Edits to a nanobody against a DUF1858 domain-containing protein

The starting design was a nanobody (VHH) that sat mainly against the loops of its target, a DUF1858 domain-containing protein from Rhodobacterales. All structures and changes in binding described here were predicted, not measured.

Target sequence: MRHEIDDPDLPLAELLRRWPGAIAPFLARRMICPGCPIAPFHTVRDACAEYDLDEDSFRAEIRAAAKLS

Starting design: EVQLVESGGGLVQPGGSLTLSCAASGSFDYIYSMAWYRQAPGKKRELVAGILNDGDTVYMDSVKGRFTISRDNAKNSVYLQMNSLRAEDTAVYYCAAMVRISGEFRRYWGQGTLVTVSS

A model of the two together, with the target as the first chain:
Amino acid sequence: MRHEIDDPDLPLAELLRRWPGAIAPFLARRMICPGCPIAPFHTVRDACAEYDLDEDSFRAEIRAAAKLS
Amino acid sequence: EVQLVESGGGLVQPGGSLTLSCAASGSFDYIYSMAWYRQAPGKKRELVAGILNDGDTVYMDSVKGRFTISRDNAKNSVYLQMNSLRAEDTAVYYCAAMVRISGEFRRYWGQGTLVTVSS
Repeated sequence: MRHEIDDPDLPLAELLRRWPGAIAPFLARRMICPGCPIAPFHTVRDACAEYDLDEDSFRAEIRAAAKLS
Repeated sequence: EVQLVESGGGLVQPGGSLTLSCAASGSFDYIYSMAWYRQAPGKKRELVAGILNDGDTVYMDSVKGRFTISRDNAKNSVYLQMNSLRAEDTAVYYCAAMVRISGEFRRYWGQGTLVTVSS
């Protein structure tokens, strides 16, 4: 069973609801605002594709940020 | 597993209307969300409209007032009513469903249906 934070199809809304600290890497890049209406429909992979980010590196930032919350 | 079947695409004149349909079938605990995406040649796929299991909806700005997303829970289906169509709406439209299965989220995609808006 993989860690749920790394679930490739986890909605961004659920990521941020369960690990509020995970928002920090998104805010640093102005990728998402609080209450963003598309968050229930998008994943970390979608966000990386939109902003041309390396998915593995960005997920590492998310995990580190989630740990601080 | 889950299968999504889209229908309703076609050729239409500017100002015209189409209704897209998508039916989900298979095994899942519940549908978290369903959405329509589109992809025009040479462009990235983009969210057009989405609907949550509680009925809340979202639309991209360029389609607000022209497109309406709805769902029929009894048929596990989602619909996109597209009115006042424009040439820039030409794209392959994909249905997507985010479902909960065995404690995980899974996103499934349909095969796509082509919408062409041309004189």

Numbering is sequential along each chain, not by an antibody scheme. The binder's Ser33 (CDR1), Leu47 (framework), Leu52 and Val58 (CDR2) surrounded target Phe41. In CDR3, Met98 and Phe105 lay along the target's Asp9 to Pro11 stretch, while Arg100, Arg106 and Arg107 formed salt bridges with target Glu4, Asp7 and Asp46, respectively.

Trial 1. Changing phenylalanine 105 to tyrosine in CDR3 was predicted to be harmless but no improvement. Tyr105 kept the backbone hydrogen bond to target Asp7 and the packing against Asp9, Leu10, Pro11 and Glu14, so either ring seemed to fit. Binder Tyr32 lost its hydrogen bond to target Glu14. The starting design remained the current lead.

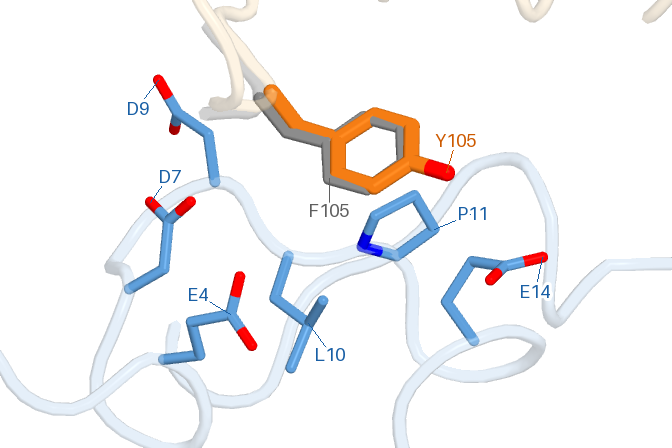
Phenylalanine 105 (gray) to tyrosine (orange), with target residues including Asp7, Asp9, Leu10 and Pro11 in blue. Here and below, any dashes link polar atoms that lie close in one sampled model; the text counts only contacts that most of the models share.

Trial 2. Methionine 98 to arginine, together with phenylalanine 105 to tyrosine, was predicted to be very harmful. The variant could not be placed reliably on the target. Since Tyr105 alone had been harmless, Arg98 was the likely cause, perhaps because a long, charged side chain fitted poorly where methionine had rested against target Asp9 and Pro11.

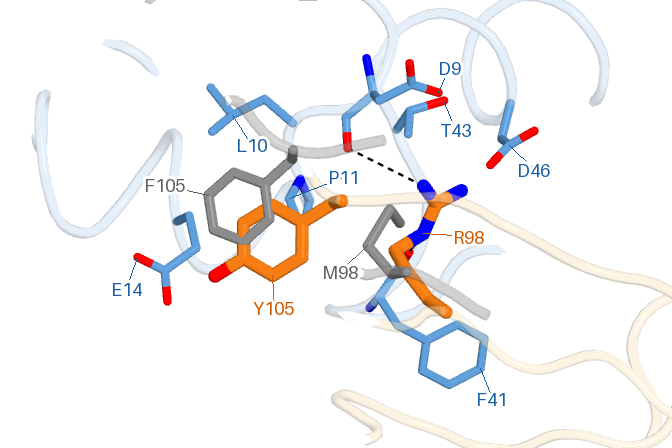
Methionine 98 to arginine and phenylalanine 105 to tyrosine, near target Asp9, Pro11 and Phe41.

Trial 3. Leucine 52 to threonine and valine 58 to tyrosine in CDR2, with glutamate 104 to phenylalanine and phenylalanine 105 to tyrosine in CDR3, were predicted to be helpful. Thr52 still met target Pro40 and Phe41, Tyr58 reached target Ile38, and Tyr105 kept the old contacts. Phe104 rested on target Asp7, which glutamate had only grazed, possibly replacing charge repulsion with packing. Binder Ser33 gained a hydrogen bond to the target's Pro40 backbone, though binder Lys44 lost a salt bridge to target Asp52. No single edit could be credited, and all four entered the current lead.

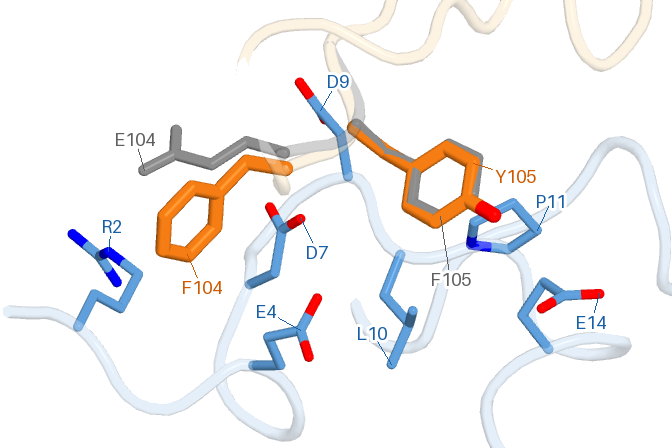
Glutamate 104 to phenylalanine and phenylalanine 105 to tyrosine, beside target Arg2, Asp7 and Pro11.

Trial 4. Isoleucine 51 to arginine in CDR2 was predicted to be neutral and was not kept. Both side chains only brushed target Phe41, which probably explained why such different chemistry mattered so little.

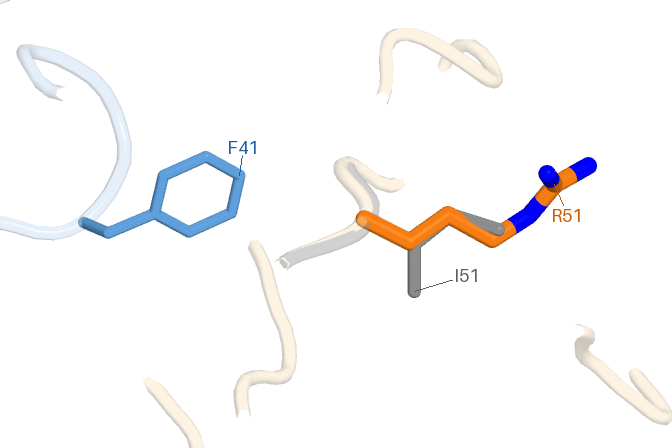
Isoleucine 51 to arginine, with target Phe41.

Trial 5. Two CDR1 edits, serine 33 to asparagine and alanine 35 to methionine, were predicted to be helpful and joined the current lead. Asn33 preserved the hydrogen bond to the target's Pro40 backbone, and both positions still touched target Phe41. The larger side chains may have enclosed that ring more snugly. The contacts alone did not explain the gain, since binder Tyr37 lost its hold on target Phe41 and His42.

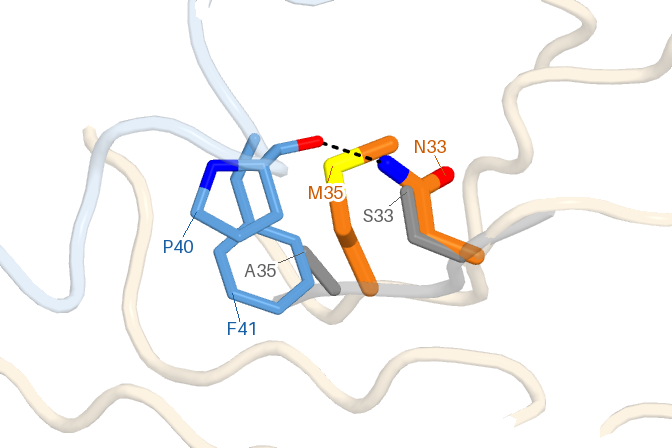
Serine 33 to asparagine and alanine 35 to methionine, beside target Pro40 and Phe41.

Trial 6. Asparagine 33 to methionine, glycine 50 to phenylalanine, tyrosine 58 to phenylalanine and arginine 107 to asparagine were together predicted to be severely harmful. No dependable complex emerged. In the current lead, Asn33 had hydrogen-bonded to target Pro40 and Arg107 had paired with target Asp46. The edits removed that polar and charged chemistry and added bulk in CDR2, but their effects could not be separated.

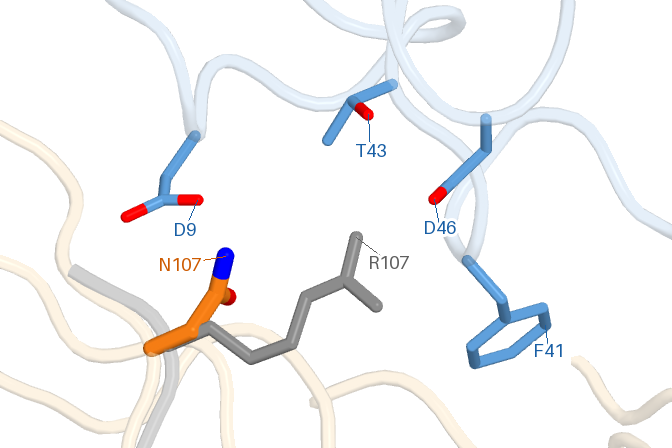
Arginine 107 to asparagine, overlaid on the earlier design's pose, near target Asp9, Phe41 and Asp46.

Trial 7. On its own, glycine 50 to phenylalanine was predicted to be very harmful, again leaving no trustworthy placement. Gly50 in CDR2 had sat at the edge of target Phe41, and a new ring there plausibly took space the target needed. This edit could have sufficed for the previous trial's result, although that did not clear the others.

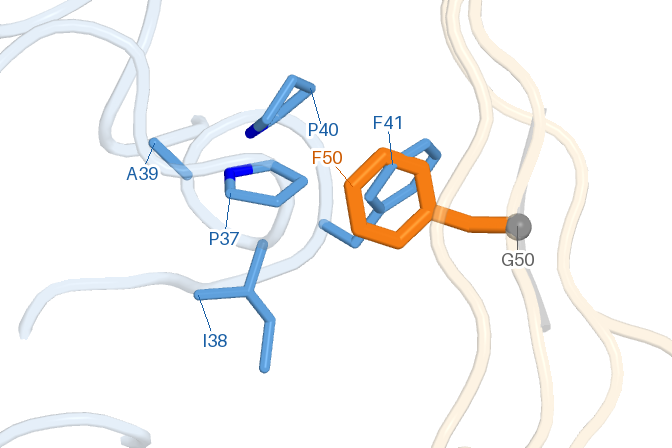
Glycine 50 to phenylalanine, overlaid on the earlier design's pose, with target Pro37 through Phe41.

Trial 8. Reverting methionine 35 to alanine and tyrosine 58 to valine was predicted to be harmful. Both smaller residues still touched target Phe41, but position 58 lost target Ile38, and binder Met98 lost target Phe41. Binder Tyr37 and Arg107 regained hydrogen bonds to the target's Phe41 backbone, which suggested that fuller packing was worth more here than those bonds.

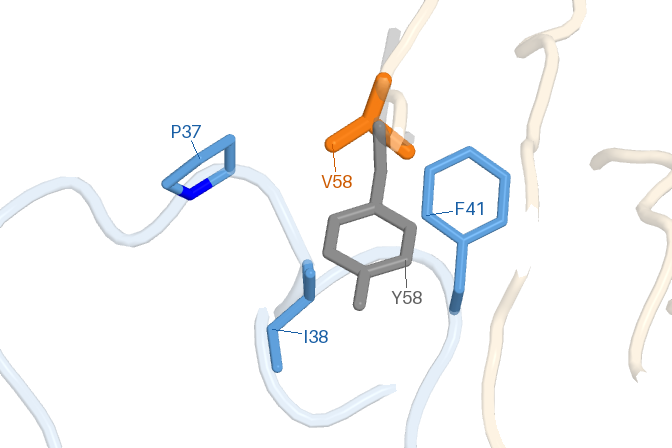
Tyrosine 58 to valine, beside target Pro37, Ile38 and Phe41.

Trial 9. Glycine 103 to arginine in CDR3 was predicted to be helpful and was carried into the current lead. Glycine had hardly reached target Glu4, whereas arginine lay against it and formed a salt bridge, as binder Arg100 gave up its own. Position 103 was apparently better placed to offer that acid both a positive charge and a long side chain to pack against.

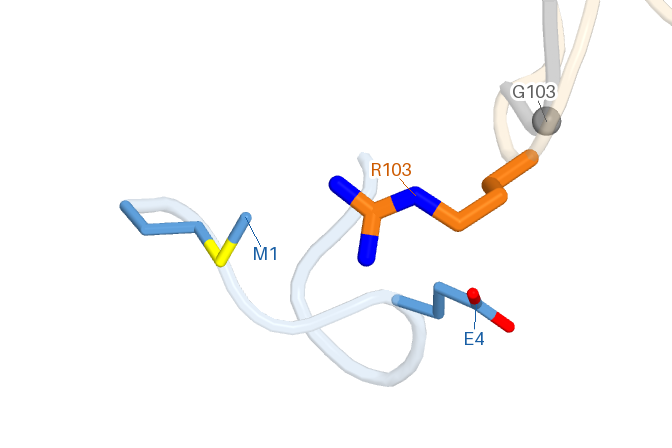
Glycine 103 to arginine, with target Met1 and Glu4.

Trial 10. For threonine 52 to tyrosine with arginine 103 to asparagine, the predicted effect was very harmful, and the binder's position became uncertain. Asparagine could not maintain the salt bridge to target Glu4, and tyrosine may have crowded target Pro40 and Phe41. Earlier designs had docked without Arg103, which cast suspicion on Tyr52 without isolating it.

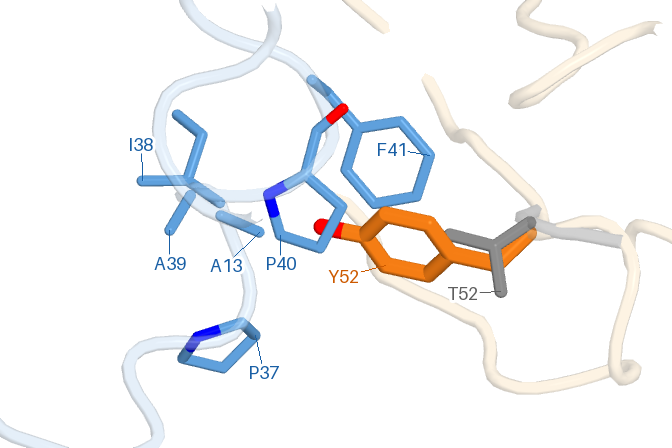
Threonine 52 to tyrosine, overlaid on the earlier design's pose, near target Pro40 and Phe41.

Trial 11. The single edit of tyrosine 105 to lysine was predicted to be severely harmful, with no convincing docked structure. Tyr105 had covered target Asp9, Leu10 and Pro11. Despite the nearby acids, a flexible, positive side chain seemed a poor substitute for the broad ring of tyrosine or phenylalanine.

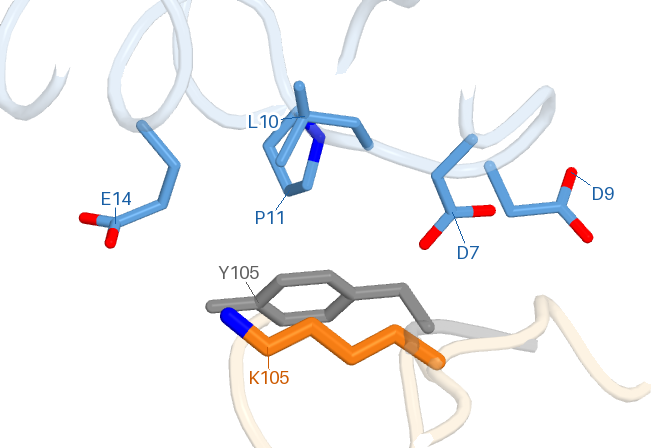
Tyrosine 105 to lysine, overlaid on the earlier design's pose, near target Asp9, Leu10 and Pro11.

Trial 12. Trimming isoleucine 51 to valine was predicted to be harmless, with no gain, so the current lead stood. Contact with target Phe41 stayed marginal, as it had with arginine, suggesting that this side chain contributed little to the interface.

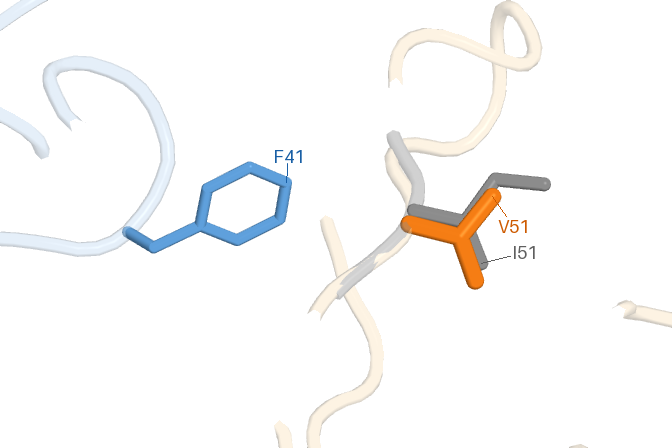
Isoleucine 51 to valine, with target Phe41.

Trial 13. Combining asparagine 33 to phenylalanine, aspartate 56 to asparagine, tyrosine 58 to asparagine and arginine 103 to glycine was predicted to be very harmful. No reliable arrangement was found. Plausible causes included crowding beside target Pro40, removal of the ring covering target Pro37 and Ile38, and loss of the charge facing target Glu4. Binder Asp56 in CDR2 had made little contact.

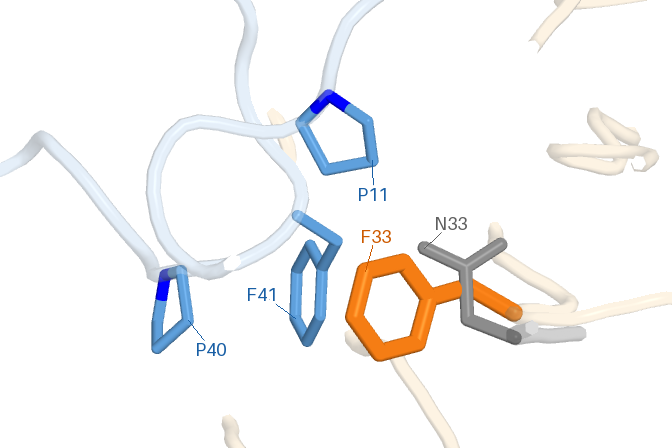
Asparagine 33 to phenylalanine, near target Pro11, Pro40 and Phe41.

Trial 14. Arginine 103 to asparagine and tyrosine 105 to asparagine were predicted to be strongly harmful as a pair. Asn103 found no lasting partner, and Asn105 only skimmed target Leu10. The binder shifted, its Phe104 leaving target Glu4 and Asp7 and its Tyr32 leaving target Pro40. Short polar side chains seemed unable to anchor this part of CDR3.

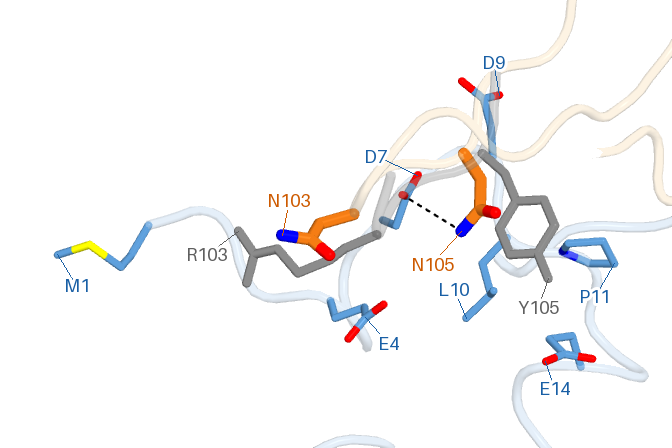
Arginine 103 and tyrosine 105 each to asparagine, near target Glu4, Asp7 and Leu10.

Trial 15. Four reversions, asparagine 33 to serine, tyrosine 58 to valine, phenylalanine 104 to glutamate and tyrosine 105 to phenylalanine, were predicted to be very harmful. Ser33 and Phe105 retained the existing contacts, but Val58 lost target Ile38. Glu104 traded packing against target Arg2, Glu4 and Asp7 for a salt bridge to Arg2, and binder Arg103 stopped packing against target Glu4. The lost packing probably outweighed the new charge pair.

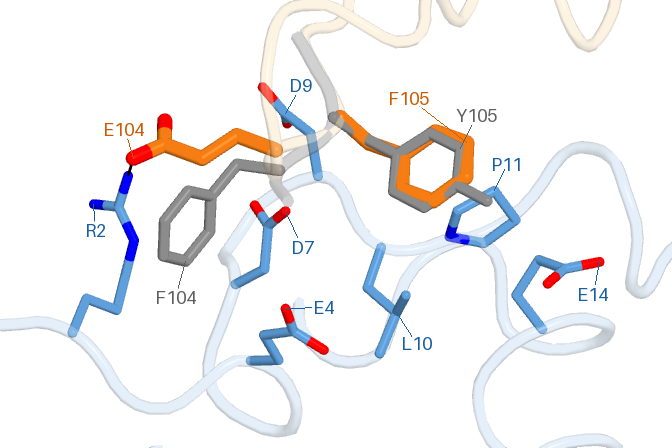
Phenylalanine 104 to glutamate and tyrosine 105 to phenylalanine, beside target Arg2, Glu4, Asp7 and Pro11.

Trial 16. With arginine 103 to tyrosine and arginine 107 to tyrosine, the result was predicted to be severely harmful, and no credible complex formed. The arginines had paired with target Glu4 and Asp46. Uncharged rings could not make those salt bridges, a likely reason, though each edit's share was unknown.

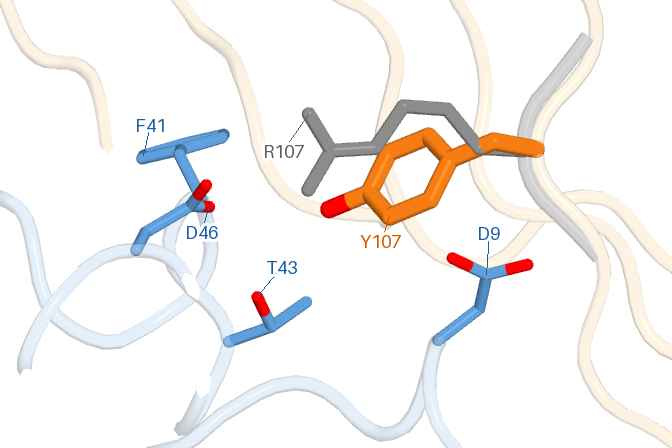
Arginine 107 to tyrosine, overlaid on the earlier design's pose, near target Asp9, Thr43 and Asp46.

Trial 17. Tyrosine 32 to valine and asparagine 33 to isoleucine in CDR1, with threonine 57 to methionine and tyrosine 58 to leucine in CDR2, were predicted to be very harmful. Val32 lost target Pro11 and Pro40, Ile33 lacked the hydrogen bond to target Pro40, Met57 made no stable contact, and Leu58 kept only target Phe41. The binder moved, and new contacts from its Tyr30 to target Glu14 and Arg17 apparently did not compensate.

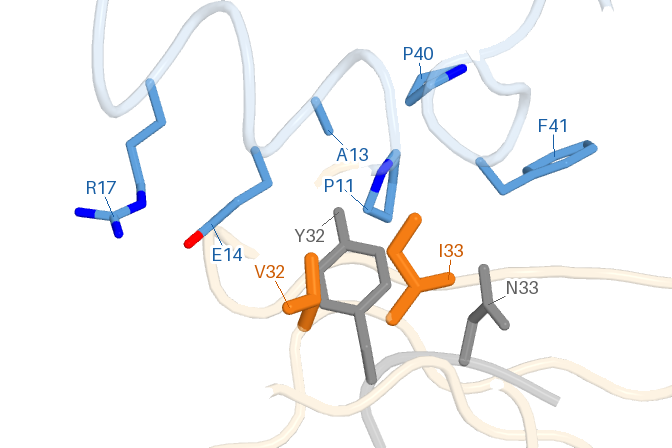
Tyrosine 32 to valine and asparagine 33 to isoleucine, near target Pro11, Glu14, Pro40 and Phe41.

The best design was the one from trial 9, carrying Asn33, Met35, Thr52, Tyr58, Arg103, Phe104 and Tyr105. It was predicted to be a large improvement on the start, with an interface modelled at moderate confidence.

Final design: EVQLVESGGGLVQPGGSLTLSCAASGSFDYIYNMMWYRQAPGKKRELVAGITNDGDTYYMDSVKGRFTISRDNAKNSVYLQMNSLRAEDTAVYYCAAMVRISRFYRRYWGQGTLVTVSS

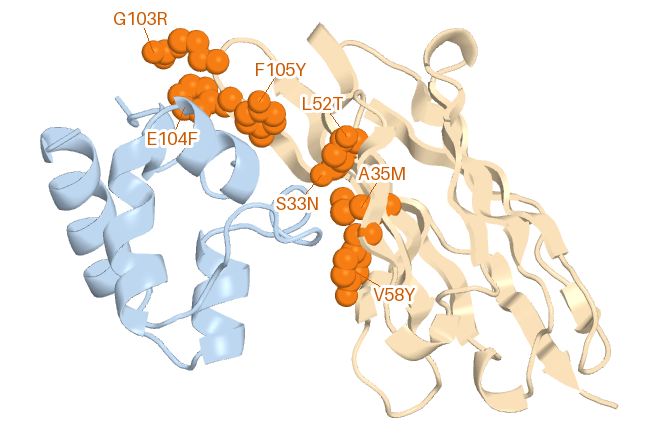
The whole final complex, with the target pale blue, the binder pale orange and side chains that differ from the start as orange spheres.

The predictions favored a binder that held two parts of this target. Around the target's Pro37 to Phe41 loop, they favored close packing from binder Tyr32, Met35, Tyr58 and Met98, a compact hydrogen-bond donor at 33, a modest side chain at 52 and glycine at 50. Along the target's Arg2 to Pro11 stretch, they favored aromatic rings at binder positions 104 and 105, flanked by arginines at 103 and 107 to meet target Glu4 and Asp46. Many of these preferences rested on grouped edits, and the clearest came from single edits at 50, 103 and 105. Binder position 51 tolerated both replacements tried.

The predictions argued against bulky rings at binder position 50 and, less certainly, at 33 and 52. They also disfavored arginine at 98, removing the arginines at 103 and 107, and exchanging the packed rings for charged or short polar side chains, even where an opposite charge lay nearby.